# Nanobody substitutions against a Micromonospora flavin reductase

The target is a flavin reductase from Micromonospora, possibly a single domain of it. Its site consists mostly of loops, with some helix, and mixes leucines and prolines with polar and charged residues.

Target sequence: MSVPHTPLRPLWLCRSCAAPWPCAPARLRLLQEYADDRVTLLVHLGGMLHDAAGELHRLHPDDGPTPTQLFTRFLGWAMRSTHPDRVPYPKI

Starting nanobody (VHH): QVQLQESGGGLVQAGGSLRLSCTTSGRISRMAAMSWFRQAPGEEREFVGAIFLIDGRKDYADSVKGRFTISRDNAKNTFYLQMNSLKTEDTAVYYCAAFVAITGGGYEIRAYWGQGTQVTVSS

Backbone model:
């Protein structure tokens, strides 16, 4: 019954927590869903980046997010992240 | 800093109507949307609806479409949620939120929340 952490377009905020999407719960879910297929995850996120870029540009044509900000937000965490089970230095 | 205050909550019988208000008191330049969320006990907060200020378009959660309407009164800096055909599952604390574009230190859209107003729908 919990509401999934999905984007509220065109603002691209989470429909549950209102953080910038993808929020931390959405990132964890996506990494788990695509644990064995990082390429498919990156293609999916790239498509969402493309949609967000257009929608946020229409909201703020003069000072919306830069390409680097969008890359970091949508793709950077998924390109730099290891498998959820493979943290190099466990927190505990 | 945007400040928001909800009002209009209360007890209402199922099938009834209630109108919530959200009044802003701070500068609201760069506001992209005004929205309503709700949270029932033991549940995550969920989206109810929004009005997007660039074009006046409205969006609603499927659970409230056709029953709830967002409107705006620019003269009073006030947004409304008209709730019709209320059901017991509509019982929640209702929050208004202003979504504001912030550019210092990088682009983001930040949410500013009201304190909430209780709506209780009795059978």

All structures and binding outcomes here are computed predictions, not measurements. Numbering runs sequentially along each chain rather than following an antibody scheme, and residues belong to the nanobody unless marked as the target's. Each round modifies the current lead, the best design so far.

## Round 1

Q: What does Tyr107 to Asp in CDR3 do to the starting design?

A: Predicted binding is much weaker, so the start remains the lead. Tyr107 hydrogen-bonds to target His60 and lies against target His60, Gly64 and Pro65. The variant cannot be placed reliably, but a short, charged aspartate probably cannot cover that surface.

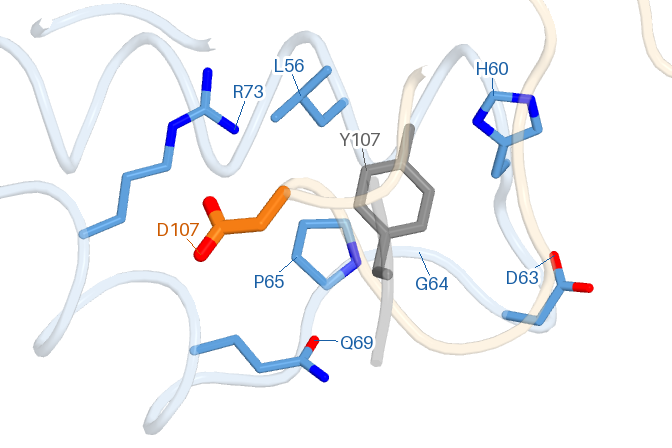
Tyr107 to Asp, laid onto the earlier pose near target His60, Gly64 and Pro65, with the old side chain gray, the new one orange and target residues blue. Dashes in these pictures mark polar contacts in a single prediction; the description keeps to bonds found in a majority of the models.

## Round 2

Q: How do Arg30 to Leu in CDR1 and Ile109 to Phe in CDR3 fare?

A: The variant ranks lower and is dropped. Leucine cannot keep Arg30's salt bridge to target Asp63. Phe109 still meets target Leu11 and Leu13, while Ala33 gains target Leu11 and Ala101 loses target His60. The missing charge or the bulkier ring could be responsible.

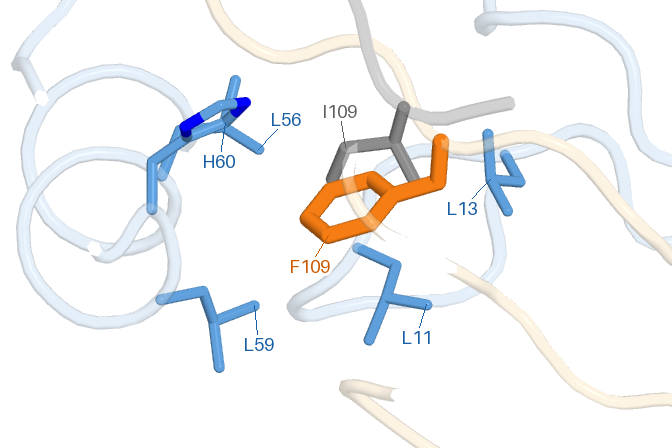
Ile109 to Phe beside target Leu11 and Leu13.

## Round 3

Q: What about Asp59 to Gly in CDR2 with Ile109 to Leu?

A: This is expected to be a much weaker binder, and the lead stands. Glycine removes the carboxylate that pairs with target Arg15, and leucine changes the branching beside target Leu11 and Leu13. Without a dependable pose, the new contacts are unknown.

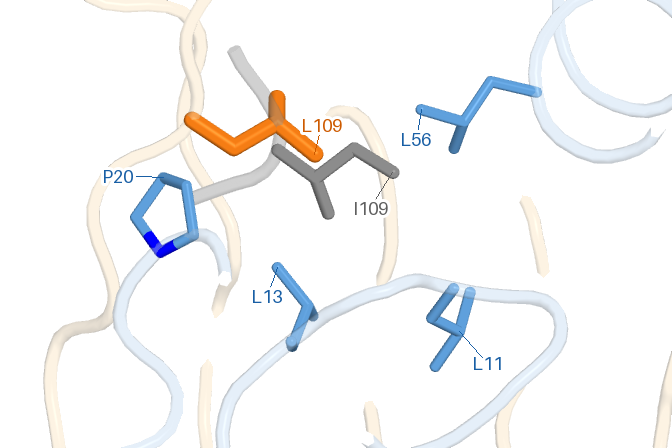
Ile109 to Leu near target Leu11, Leu13 and Leu56.

## Round 4

Q: What follows from Arg30 to Lys with Phe52 to Tyr in CDR2?

A: Predicted binding is weaker, so neither is kept. The lead's Arg30 pairs with target Asp63, and Phe52 rests on target Pro10 and Leu11. The substitutions preserve charge and aromaticity but shorten one side chain and add a hydroxyl to the other. The pose is too uncertain to say which matters.

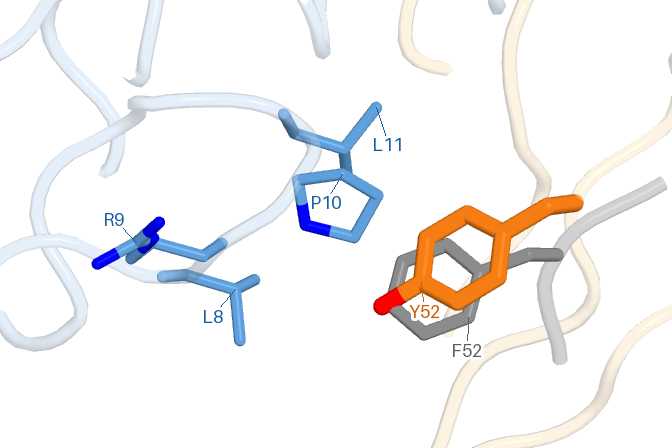
Phe52 to Tyr beside target Pro10 and Leu11.

## Round 5

Q: How do Ala32 to Leu in CDR1 and Phe99 to Tyr in CDR3 compare with the lead?

A: The variant ranks higher and becomes the current lead. Ala32 only grazes target Leu11, whereas leucine reaches both target Leu11 and His60. Tyr99 keeps target Leu11 and Leu13 and adds target Leu8. This wider packing may outweigh framework Phe47 losing target Leu8 and its backbone hydrogen bond with target Arg15.

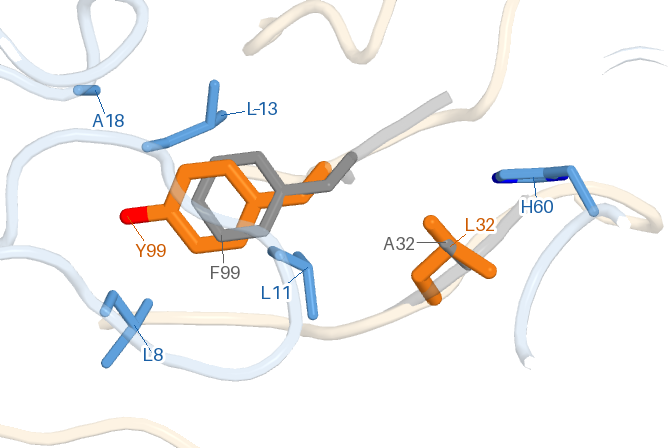
Phe99 to Tyr and Ala32 to Leu among target Leu8, Leu11, Leu13 and His60.

## Round 6

Q: What is the effect of Tyr99 to Ile and Thr103 to Lys, both in CDR3?

A: The pair is expected to reduce affinity sharply and is discarded. Ile99 retains target Leu11 and Leu13, but it and Phe52 both lose target Leu8, although Phe47 recovers its earlier contacts. Lys103 touches target Asp63, as threonine does. Losing the ring is a plausible cause, though not an isolated one.

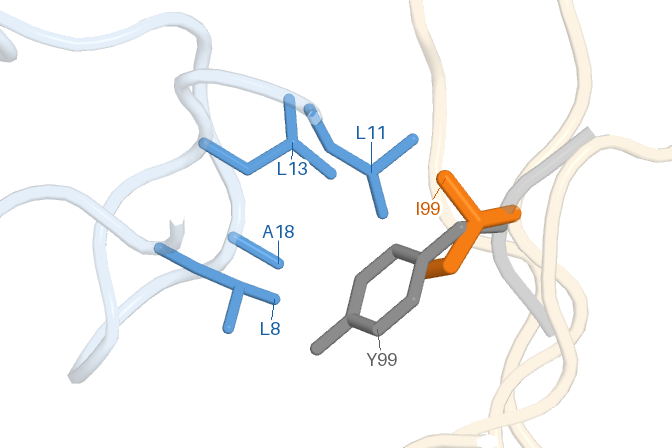
Tyr99 to Ile near target Leu8, Leu11 and Leu13.

## Round 7

Q: Where do Asp59 to Tyr and Tyr107 to Thr place the design?

A: It ranks far lower, leaving the lead unchanged. Tyr59 lacks the charge for a salt bridge with target Arg15, and Thr107 lacks the ring that spans target Leu56, His60, Gly64 and Pro65. Either loss could matter, and no trustworthy pose emerges.

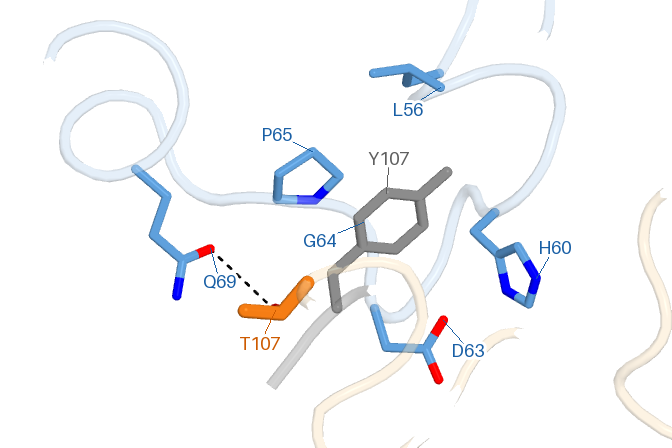
Tyr107 to Thr near target Leu56, His60 and Pro65.

## Round 8

Q: What happens with Phe52 to Leu and Tyr99 to Leu?

A: Predicted binding is much weaker, so both rings stay. Leu52 keeps target Pro10 but loses target Leu8 and Leu11, and Leu99 also loses target Leu8. Arg57's hydrogen bond to the backbone of target Arg9 disappears. Hydrophobicity alone seems insufficient here, perhaps because flat rings span more of the loop.

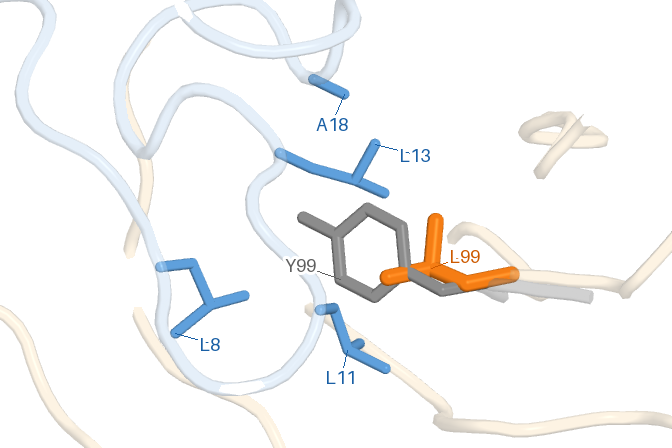
Tyr99 to Leu beside target Leu8, Leu11 and Leu13.

## Round 9

Q: And Phe52 to Leu with Arg57 to Gln, both in CDR2?

A: The variant is expected to be a far weaker binder and is set aside. In the lead, Phe52 covers target Leu8, Pro10 and Leu11, while Arg57 bonds to the backbone of target Arg9. Smaller replacements may fall short, but their placement is uncertain.

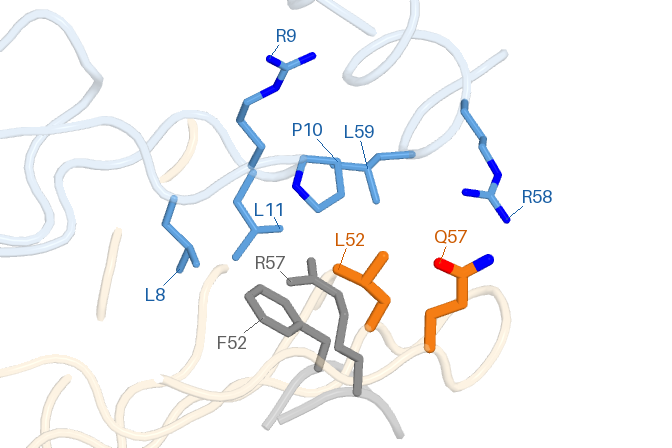
Phe52 to Leu and Arg57 to Gln near target Leu8, Arg9, Pro10 and Leu11.

## Round 10

Q: What comes of Asp59 to Tyr with Tyr99 to His?

A: The design ranks far lower, and the lead holds. The charge facing target Arg15 is gone, and a smaller, more polar ring replaces the one against target Leu8, Leu11 and Leu13. Both are plausible costs, with no reliable pose to distinguish them.

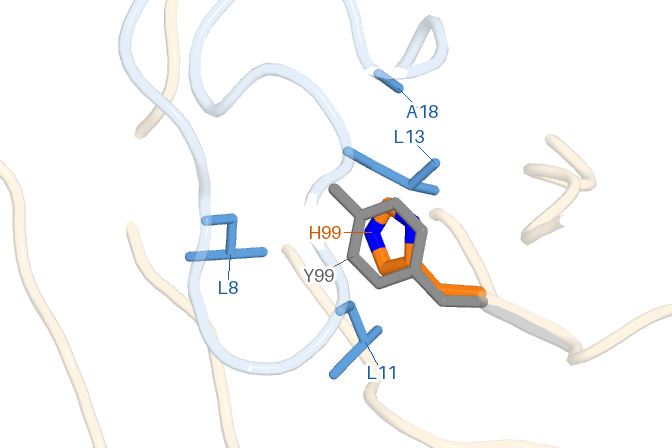
Tyr99 to His, laid onto the earlier pose near target Leu8, Leu11 and Leu13.

## Round 11

Q: What does Tyr99 to Phe do alone?

A: It is expected to reduce affinity, so tyrosine stays. Phe99 keeps target Leu11 and Leu13 but trades target Leu8 for Ala18. Phe52 also loses target Leu8, and Arg57 and Tyr107 lose their hydrogen bonds to the target, although Glu44 and Phe47 gain contacts. In this background, the hydroxyl may influence how the whole interface sits.

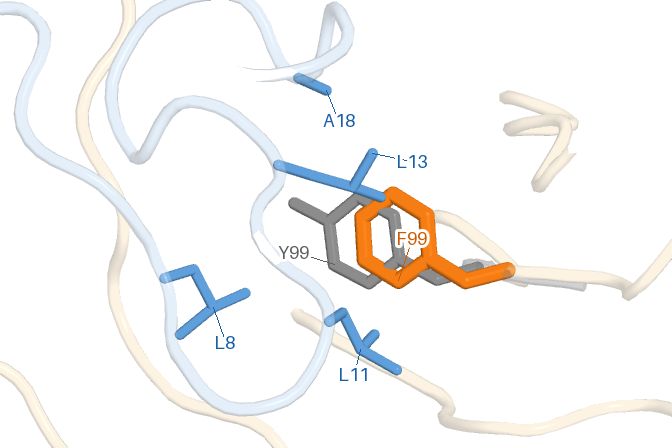
Tyr99 to Phe among target Leu8, Leu11, Leu13 and Ala18.

## Round 12

Q: What does Ala33 to Gly in CDR1 do alone?

A: It is expected to enhance affinity and joins the current lead. Alanine only brushes target Leu11, and glycine makes no lasting contact. Elsewhere, Phe47 gains target Leu8 and Phe52 gains target Arg9. Removing the methyl may let these rings settle against the target loop.

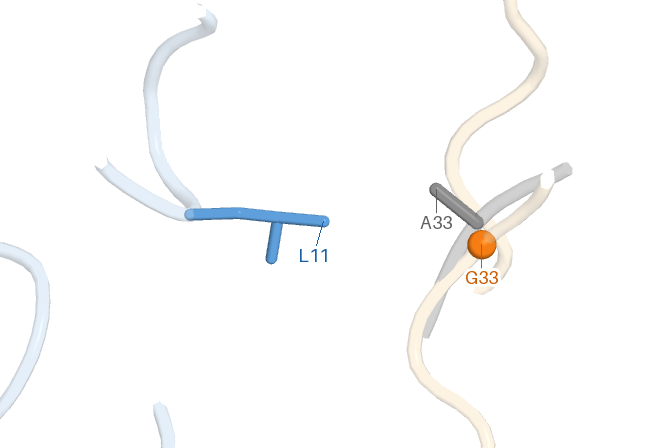
Ala33 to Gly beside target Leu11.

## Round 13

Q: How does Leu32 to Ala fare with Ala101 to Leu in CDR3?

A: Predicted binding is weaker, and the pair is dropped. Ala32 keeps target Leu11 but loses target His60. Leu101 touches target His60 just as alanine does, adding bulk without a new partner. Either substitution could carry the cost.

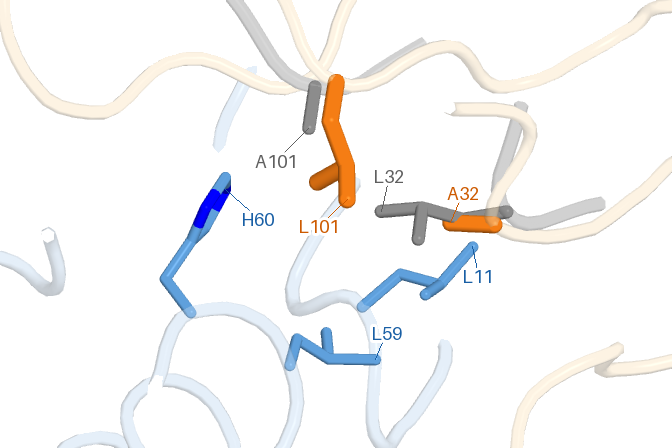
Leu32 to Ala and Ala101 to Leu near target Leu11, Leu59 and His60.

## Round 14

Q: What about Gly104 to Asp and Tyr107 to Arg in CDR3?

A: The variant ranks far lower and is not kept. Neither residue at 104 engages the target steadily. Arg107 meets target Asp63, Gly64 and Thr66 and hydrogen-bonds to that glycine's backbone, but leaves target His60 and Pro65. Ala101 loses target His60 too. The new contacts apparently do not make up for the lost packing.

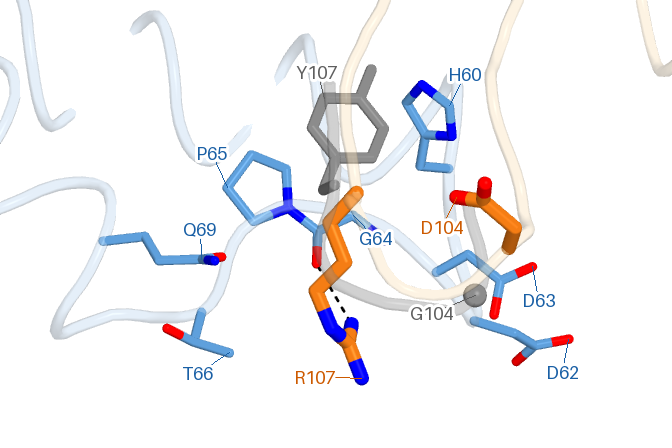
Tyr107 to Arg and Gly104 to Asp near target His60, Asp63, Gly64 and Thr66.

## Round 15

Q: What happens when Leu32 to Ala accompanies Tyr99 to Phe?

A: Predicted binding is stronger, making this the current lead. Ala32 keeps target Leu11 and gives up target His60, while Phe99 retains target Leu8, Leu11 and Leu13. These contacts do not explain the gain. Compared with round 11, positions 32 and 33 are both smaller, so the preferred ring may depend on them.

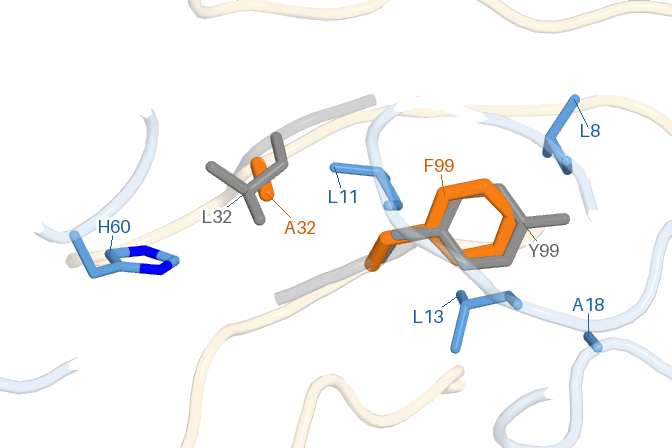
Tyr99 to Phe and Leu32 to Ala among target Leu8, Leu11, Leu13 and His60.

## Round 16

Q: What results from Phe52 to Tyr with Tyr107 to Thr?

A: This is expected to be a much weaker binder, so the lead stands. Tyr52 loses target Leu8. Thr107 still touches target His60 and hydrogen-bonds with target Asp63, but gives up target Leu56, Gly64 and Pro65. Ala32 loses target Leu11, and Asp59's salt bridge to target Arg15 breaks, suggesting a wider shift.

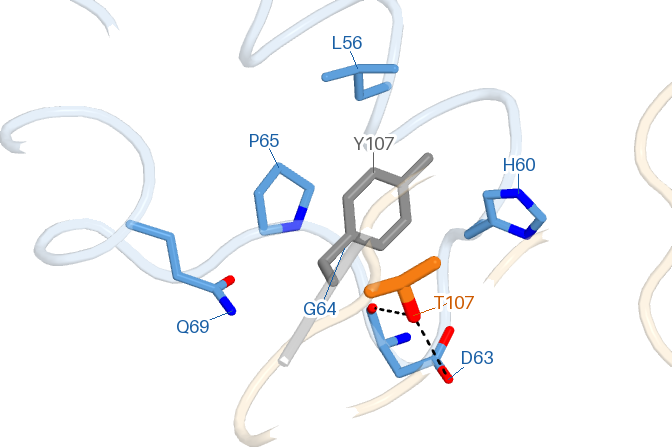
Tyr107 to Thr near target His60, Asp63 and Pro65.

## Round 17

Q: What does Phe52 to Tyr do by itself?

A: It ranks lower, and phenylalanine stays. The ring keeps target Pro10 and Leu11 but loses target Leu8. Its added hydroxyl probably fits poorly against this nonpolar patch.

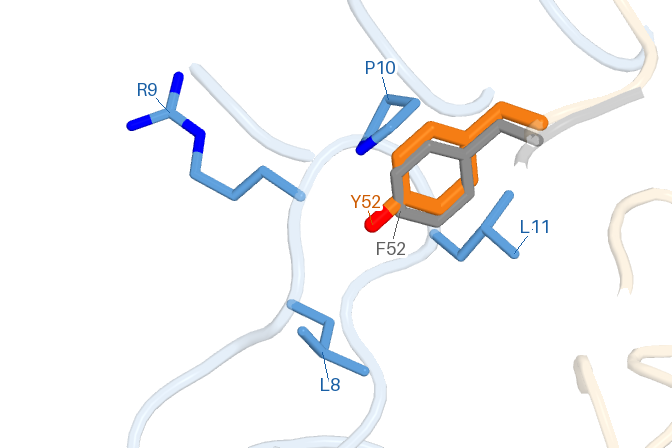
Phe52 to Tyr beside target Leu8, Pro10 and Leu11.

## The overall best design

The best design comes from round 15: QVQLQESGGGLVQAGGSLRLSCTTSGRISRMAGMSWFRQAPGEEREFVGAIFLIDGRKDYADSVKGRFTISRDNAKNTFYLQMNSLKTEDTAVYYCAAFVAITGGGYEIRAYWGQGTQVTVSS

It differs from the start only by Ala33 to Gly, yet ranks far higher. Its interface is predicted with moderate confidence.

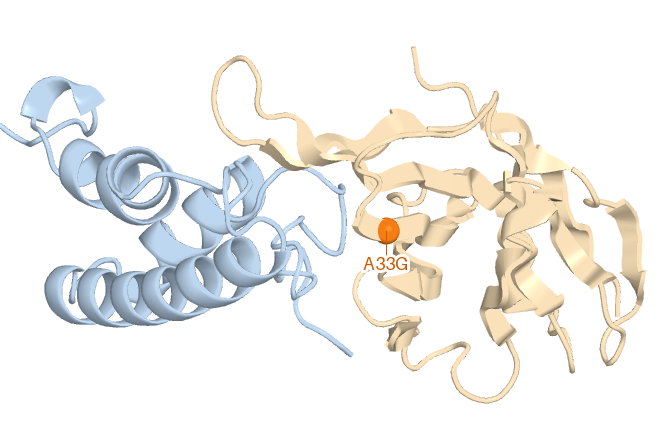
The final complex, with the target pale blue, the nanobody pale orange and the Ala33 to Gly position marked by orange spheres.

## What this target wants from a binder

The predictions favor aromatic rings against target Leu8, Pro10, Leu11 and Leu13: phenylalanine at 52, and phenylalanine or tyrosine at 99 depending on the background. Ile109 supports this patch, and glycine is preferred to alanine at 33. A second patch, target Leu56, His60, Gly64 and Pro65, favors Tyr107, which supplies both broad packing and a hydrogen bond.

The higher-ranked designs also keep Asp59 opposite target Arg15 and Arg30 opposite target Asp63, although neither salt bridge is tested alone. The predictions argue against a hydroxyl on the ring at 52 and an aspartate at 107. Paired substitutions further suggest avoiding nonaromatic residues at 52, 99 and 107, and keeping the negative charge at 59.